Engineer: The target is bacterial ribosome hibernation promoting factor: MTIRITGRHLDITPALREYVQTRFQRLDRYDLKVGSLQVVLGVEKLRHTAEVVGTVNGKPLQAKTSTREMYASIDELIDRVDAQFRKWKGRLADHKPERVSKSRRRVGTA

The starting design is a 76-residue minibinder: GPLSEAEEDALIIRQFRQLLELLKRKMAAKGGGEEEREKVDAFADLYAQLIRVMAQMTQAEKRQMLAEMKAMVESQ

In silico complex, binder last:
Amino acid sequence: MTIRITGRHLDITPALREYVQTRFQRLDRYDLKVGSLQVVLGVEKLRHTAEVVGTVNGKPLQAKTSTREMYASIDELIDRVDAQFRKWKGRLADHKPERVSKSRRRVGTA
Amino acid sequence: GPLSEAEEDALIIRQFRQLLELLKRKMAAKGGGEEEREKVDAFADLYAQLIRVMAQMTQAEKRQMLAEMKAMVESQ
Repeated sequence: MTIRITGRHLDITPALREYVQTRFQRLDRYDLKVGSLQVVLGVEKLRHTAEVVGTVNGKPLQAKTSTREMYASIDELIDRVDAQFRKWKGRLADHKPERVSKSRRRVGTA
Repeated sequence: GPLSEAEEDALIIRQFRQLLELLKRKMAAKGGGEEEREKVDAFADLYAQLIRVMAQMTQAEKRQMLAEMKAMVESQ
């Protein structure tokens, strides 16, 4: 997944960039086709905003969050995007969960 | 030389608006039910948010987003 991260009235530090990138990269687990993705972080009055626009599997993606703290705004943004990815992944699967024979313990989770 | 960024932005914004209007016409032609209205609303929300963030995008990124939105509308 390739993400363009920019600031509005805010300089994007390397730490902030890495925080956003690592959270969005976790969404790669859904294996959806992500188009162009723009993430804008900013300050408006007393609020920190996090916004995303783009395309995923030929569908529009957009969200905007605003809180008093930038990392909280990013976390909320990621939660909303993750929820949308889960919803779209469920639609693409469009089947009852198949039963997988479990004769042994799960290995490698986490 | 080539178009200024402001001139190109105006052209790109016009094209985004034209794509939204085209999508509205296609959805109305399909009957304009709830599913069709939801698709139009989702595209309209994307368009509005895109206008808000264009100042942070490169010209290449704007053109790529326009191409992706065109493909979405044409697939309807």

How does it sit?

Analyst: Its second and third helices lie across the target's strands. Binder Leu46, Leu50 and Val53 gather around target Val53. Binder Arg52 and Glu61 form salt bridges with target Glu51 and Arg4 respectively, and binder Glu68 hydrogen-bonds to target Ser36 and Thr55. All structures and binding changes here are computed, not measured in a lab.

Engineer: After F43I+M57S, does binding go down?

Analyst: Yes, predicted binding falls sharply. In the parent sequence, the best design so far, Phe43 rests against target Pro60 and loop residue Met57 against target Gln38. Smaller side chains may lose that packing, but the variant has no reliable pose to show it.

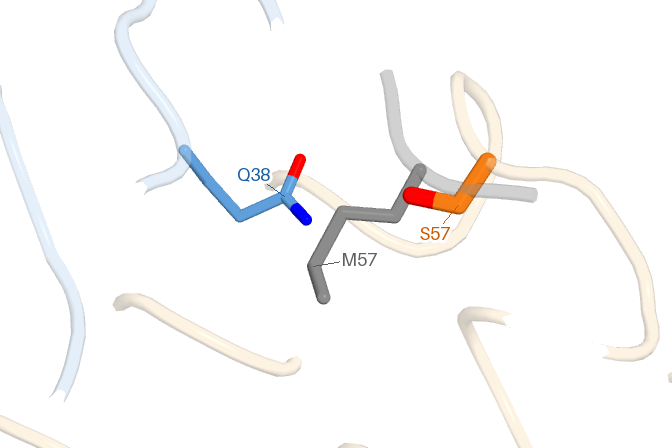
M57S, with the old side chain gray, the new one orange and target Gln38 blue. These views use one predicted model apiece and draw its polar contacts as dashes; the text counts only contacts that most of the models share.

Engineer: Would F43A+L50I+E61N bind any differently from the parent sequence?

Analyst: Yes, far more weakly in the prediction, with no clear placement. Neutral asparagine cannot keep the salt bridge to target Arg4, and packing against target Pro60 and Val53 may also suffer. Any of the three could be responsible.

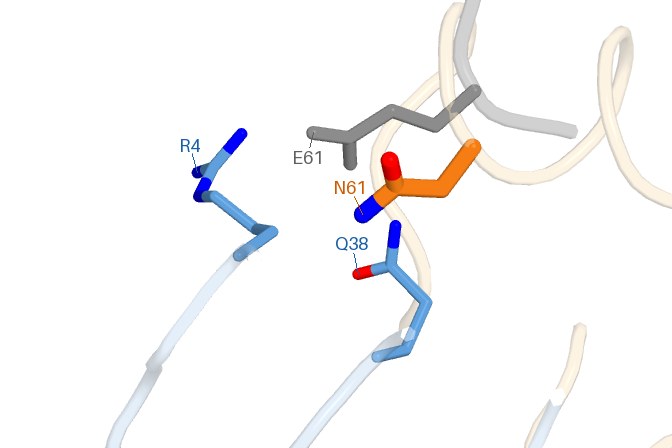
E61N near target Arg4 and Gln38, overlaid on the parent's pose.

Engineer: True or false: L50W+E68F would boost affinity.

Analyst: False; predicted affinity stays about level, so the parent stays. The binder adopts another pose, in which neither new ring touches the target consistently. Leu50's packing on target Val53 and Glu68's hydrogen bonds are gone, so these contacts don't explain the level result.

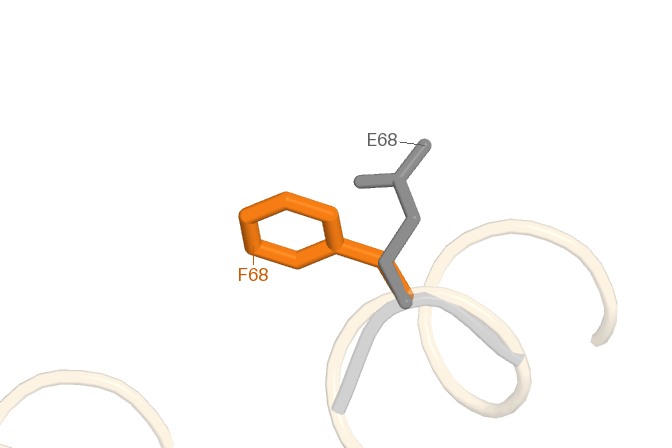
E68F, with the old binder overlaid on the new pose and no target residue near enough to draw.

Engineer: Is the Q64Y variant a stronger binder?

Analyst: No, it is predicted to be much weaker, and its pose is uncertain. Binder Gln64, on helix 3, only grazes target Ser36. A bulky ring might not fit, but so slight a contact explains little.

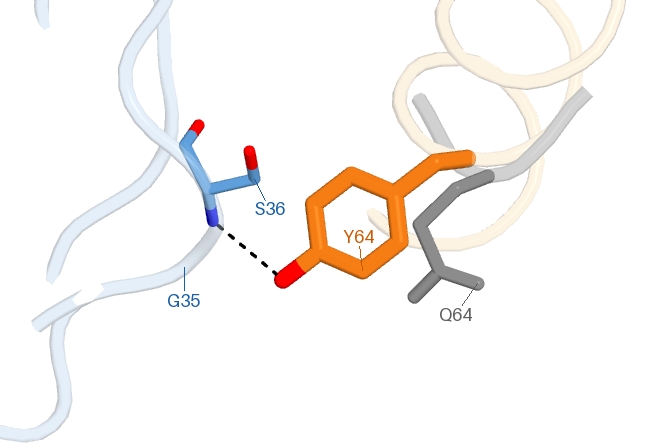
Q64Y near target Gly35 and Ser36.

Engineer: Tell me plainly whether R52Q+M57L helps or harms binding.

Analyst: It harms predicted binding badly, leaving no dependable pose. Besides pairing with target Glu51, binder Arg52 makes a backbone hydrogen bond with target Arg8. Glutamine removes a positive charge near target Arg8 and Lys64, but gives up the salt bridge. That loss, or leucine's different fit against target Gln38, may be the cost.

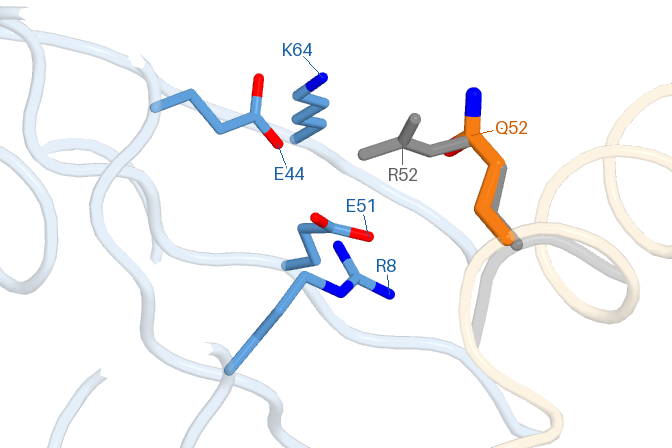
R52Q among target Arg8, Glu44, Glu51 and Lys64, overlaid on the parent's pose.

Engineer: What verdict would you give A42G+F43V+E61L?

Analyst: Unfavourable; computed binding drops steeply, and the placement is unresolved. Binder Ala42 only brushes target Pro60, but glycine could loosen helix 2. Valine offers that proline less surface than Phe43 does, and leucine cannot form a salt bridge with target Arg4. This round doesn't separate those effects.

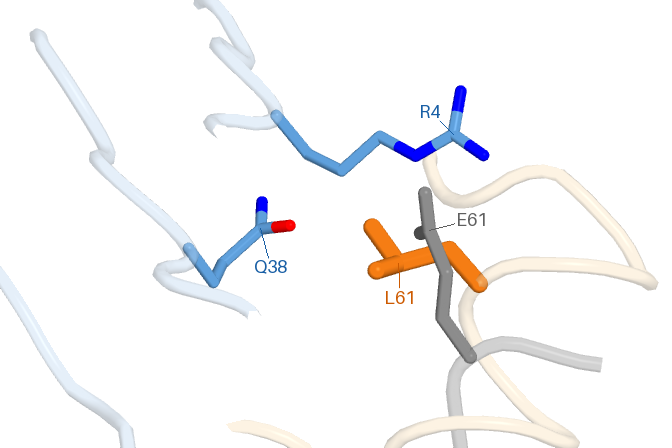
E61L beside target Arg4 and Gln38.

Engineer: After the Q49I mutation, does binding go down?

Analyst: Yes, a long way in the prediction. Binder Gln49, on helix 2, hydrogen-bonds to target Glu51 and lies against target Val53 and Gln62. Isoleucine branches close to the backbone and may fit poorly there, though no trustworthy pose confirms it.

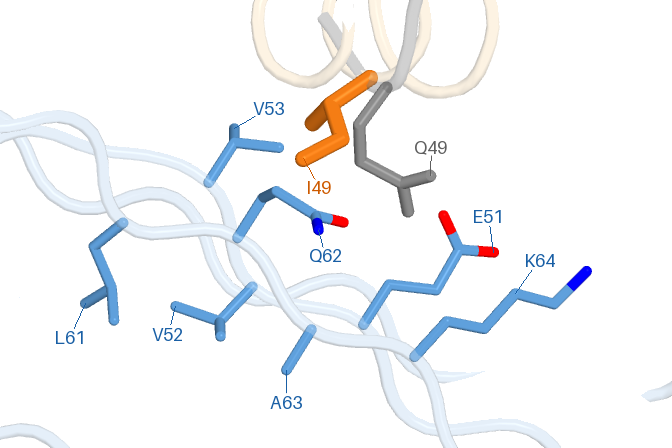
Q49I near target Glu51, Val53 and Gln62, overlaid on the parent's pose.

Engineer: Would D45E+V53L+M72Y change the binding?

Analyst: Yes, it is predicted to weaken. In the parent, Asp45 meets target Gln62, Val53 meets target Val40 and Val53, and Met72 covers target Thr55 and Gly58 through Pro60. Enlarging all three at once may crowd the interface, but the pose is uncertain and no single mutation can be blamed.

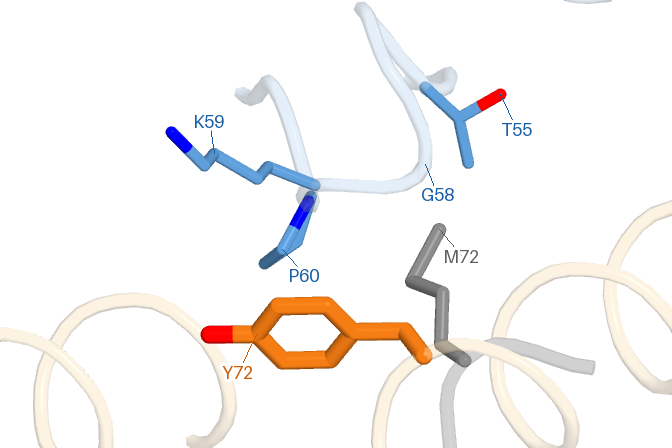
M72Y beside target Thr55, Gly58, Lys59 and Pro60.

Engineer: True or false: L46A+M72Y would raise affinity.

Analyst: True, predicted affinity goes up, and this becomes the parent sequence. Binder Ala46 touches target Gln62, whereas leucine lay against target Val53 and Pro60. Tyr72 covers target Gly58, Lys59 and Pro60, and binder Met69 now reaches target Thr55 and Pro60, though binder Val53 loses touch with target Val53. Aromatic rings pack well on proline, and alanine may let the helices resettle, but the credit belongs to the pair.

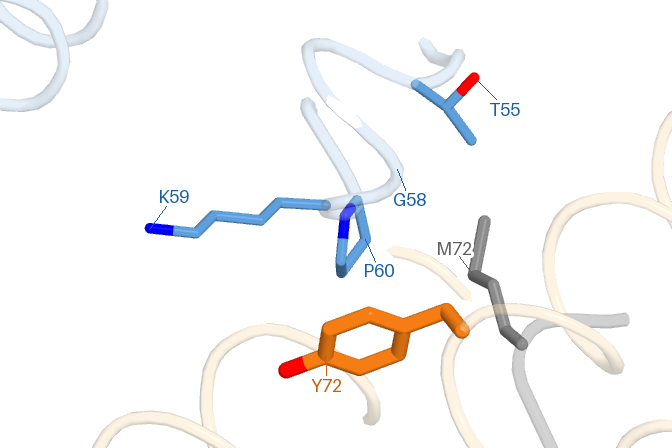
M72Y with target Thr55, Gly58, Lys59 and Pro60.

Engineer: Is V53L+Q56E a stronger binder?

Analyst: No, it is expected to bind about as well, and isn't kept. Both helix 2 positions already touch target Val40. Leucine extends to target Glu51 and Val53, and glutamate adds a salt bridge to target Arg8. Meanwhile, binder Gln49 trades its hydrogen bond to target Glu51 for the backbone of target Val52 and Ala63. Gains and losses may cancel.

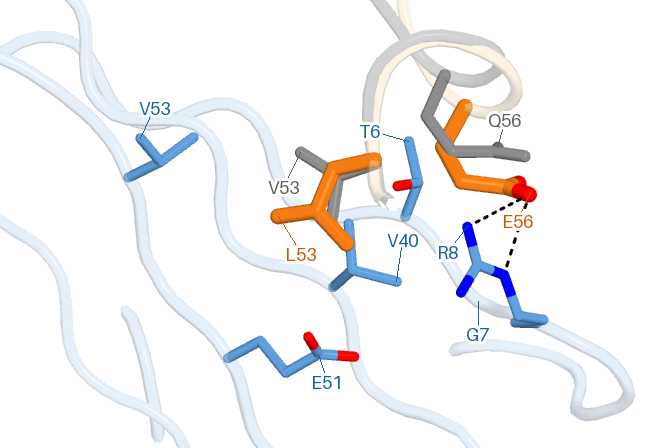
Q56E and V53L near target Arg8, Val40, Glu51 and Val53.

Engineer: Plainly, does E35S+M57Q help or harm?

Analyst: It harms modelled binding severely, and no clear pose emerges. Binder Glu35 has no lasting target contact, so suspicion falls on replacing Met57, which lies against target Gln38, with something more polar. That fits the earlier Met57 variants, though each carries another mutation too.

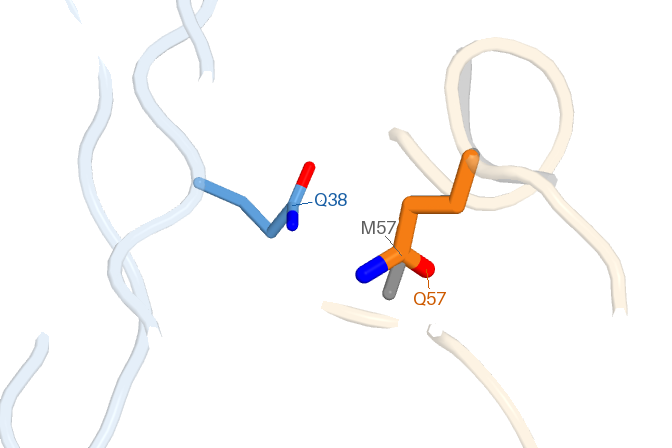
M57Q beside target Gln38, overlaid on the parent's pose.

Engineer: What is your verdict on L50K+Q56N+Y72E?

Analyst: Unfavourable; predicted binding is far lower, with the placement in doubt. Charges replace the side chains covering target Val53 and Pro60, and the shorter asparagine may not reach target Val40. Burying charge against nonpolar surface is a plausible penalty.

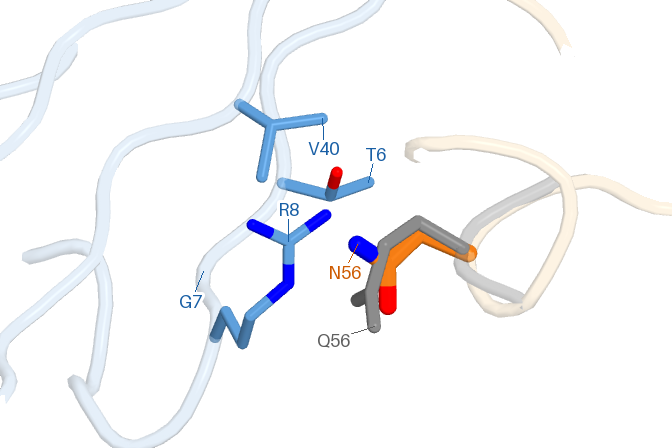
Q56N near target Thr6, Gly7, Arg8 and Val40, overlaid on the parent's pose.

Engineer: Does binding go down after E35Q?

Analyst: No, it stays level in the prediction, and the parent is unchanged. Neither glutamate nor glutamine at this helix 2 position holds a contact with the target, so the charge seems to matter little.

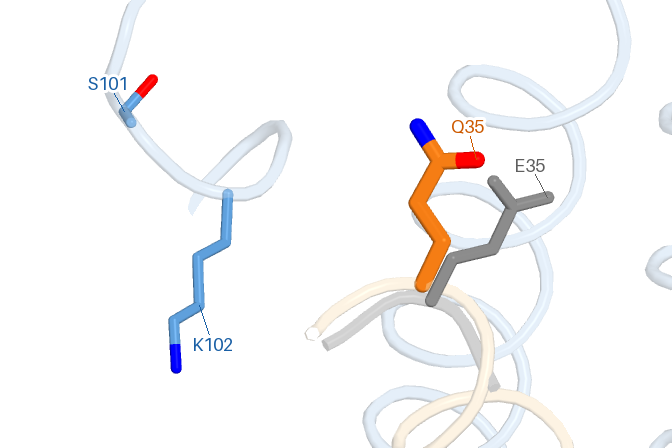
E35Q with target Ser101 and Lys102.

Engineer: Would A42S+V53Y bind any differently?

Analyst: Yes, much more weakly as modelled, without a settled pose. Binder Ala42 is at the fringe, by target Pro60, while binder Val53 sits against target Val40 within the interface. Tyrosine may be too large there, though serine could contribute.

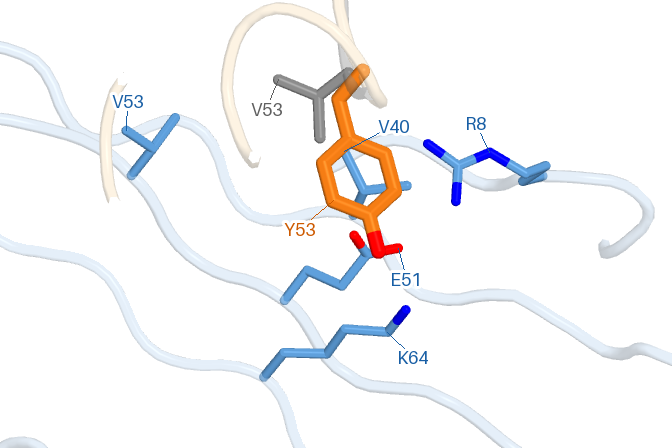
V53Y among target Arg8, Val40, Glu51, Val53 and Lys64, overlaid on the parent's pose.

Engineer: True or false: V53Y alone would boost affinity.

Analyst: False; predicted affinity plunges, and the pose is again unreliable. Tyrosine is therefore enough to do the damage. Since leucine is tolerated alongside Q56E, the space by target Val40 probably accepts a modest aliphatic side chain but not a large ring.

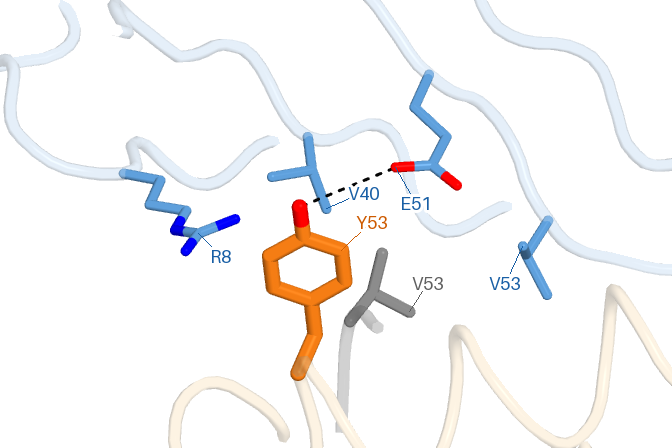
V53Y near target Arg8, Val40, Glu51 and Val53.

Engineer: Is G33K+D45E+L50F a stronger binder?

Analyst: Yes, far stronger in the prediction, and all three mutations enter the parent sequence. Binder Glu45 keeps aspartate's packing on target Gln62 and adds a hydrogen bond, plausibly through its longer reach. Phe50 only skims target Val53, where leucine packed, and loop position 33 still has no regular target contact. Binder Glu61 and Met65 both pick up target Gln38, while Ala46 leaves target Gln62. The new contacts may explain the gain, but no mutation is isolated.

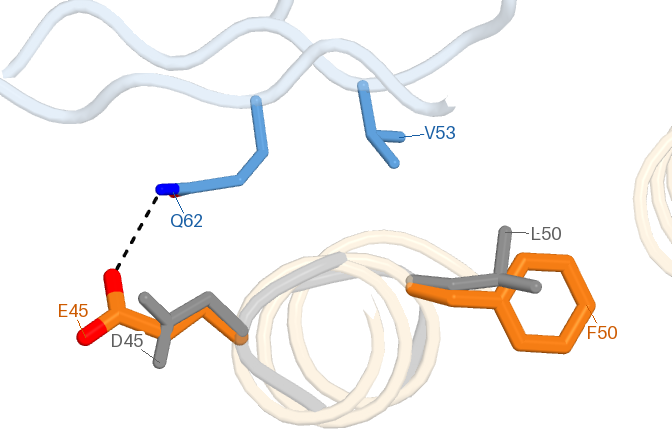
D45E and L50F with target Val53 and Gln62.

Engineer: Tell me whether Q49A helps or harms.

Analyst: It helps predicted binding and is carried forward. Alanine gives up the hydrogen bond to target Glu51 and the contact with target Gln62, but still touches target Val53. Binder Arg52 now lies against target Glu51, and binder Gln56 against target Thr6. Given isoleucine's poor showing on an earlier parent, a small side chain here probably lets its neighbours settle closer.

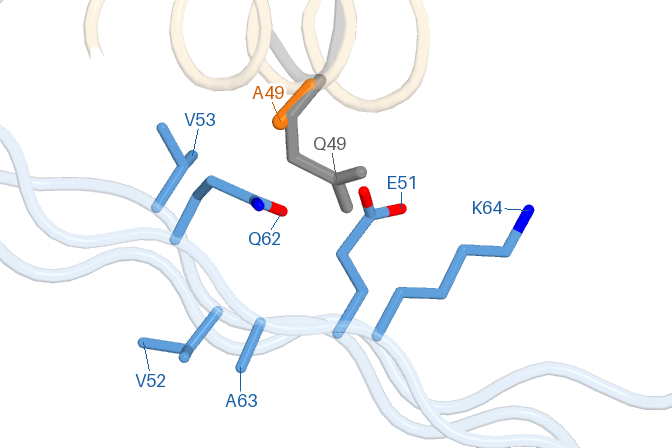
Q49A near target Glu51, Val53 and Gln62.

Engineer: What verdict would you give E68N?

Analyst: Unfavourable; computed binding goes down. Binder Glu68, on helix 3, rests on target Gly35 and Ser36 and hydrogen-bonds to target Thr55 and to both the backbone and side chain of Ser36. Asparagine scarcely reaches Thr55, so it is probably too short to sustain that network.

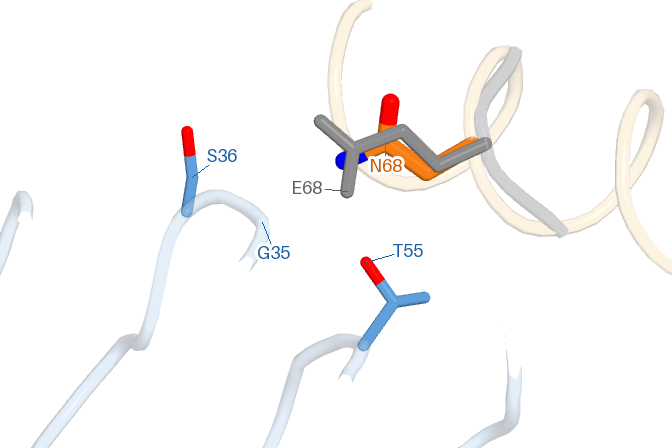
E68N beside target Gly35, Ser36 and Thr55.

Engineer: Which design ranks highest overall?

Analyst: The one carrying G33K+D45E+L46A+Q49A+L50F+M72Y, which has a confidently modelled interface and far better predicted binding than the start: GPLSEAEEDALIIRQFRQLLELLKRKMAAKGGKEEEREKVDAFAEAYAAFIRVMAQMTQAEKRQMLAEMKAYVESQ

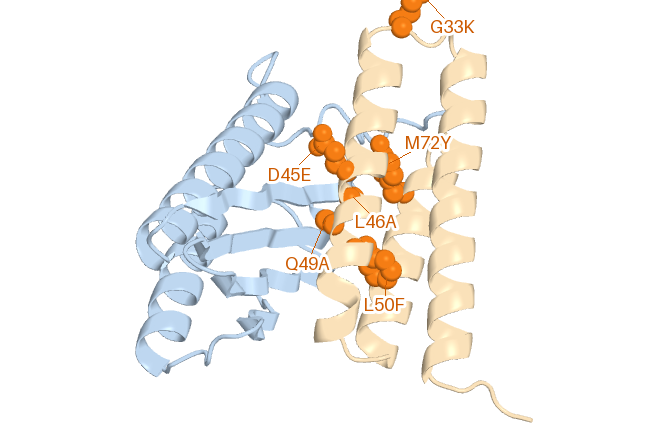
The final complex, with the target pale blue, the binder pale orange and side chains that differ from the start as orange spheres.

Engineer: So what does this target want from a binder?

Analyst: The predictions favor a compact nonpolar centre, with binder Ala49 on target Val53 and binder Val53 on target Val40. Flexible methionines at 57, 65 and 69 cover target Gln38, Gly54 and Thr55, while Tyr72, paired with a small residue at 46, lies over target Gly58 through Pro60. Around these, they favor long polar side chains: Glu45 for target Gln62, Arg52 for target Glu51, Gln56 for target Thr6, Glu61 for target Arg4, and Glu68 for target Ser36 and Thr55.

Single mutations argue against isoleucine at binder position 49, tyrosine at 53 or 64, and asparagine at 68. Combined mutations suggest, less firmly, that you avoid shrinking Phe43, replacing Met57, removing either salt bridge, or putting charges at 50 and 72.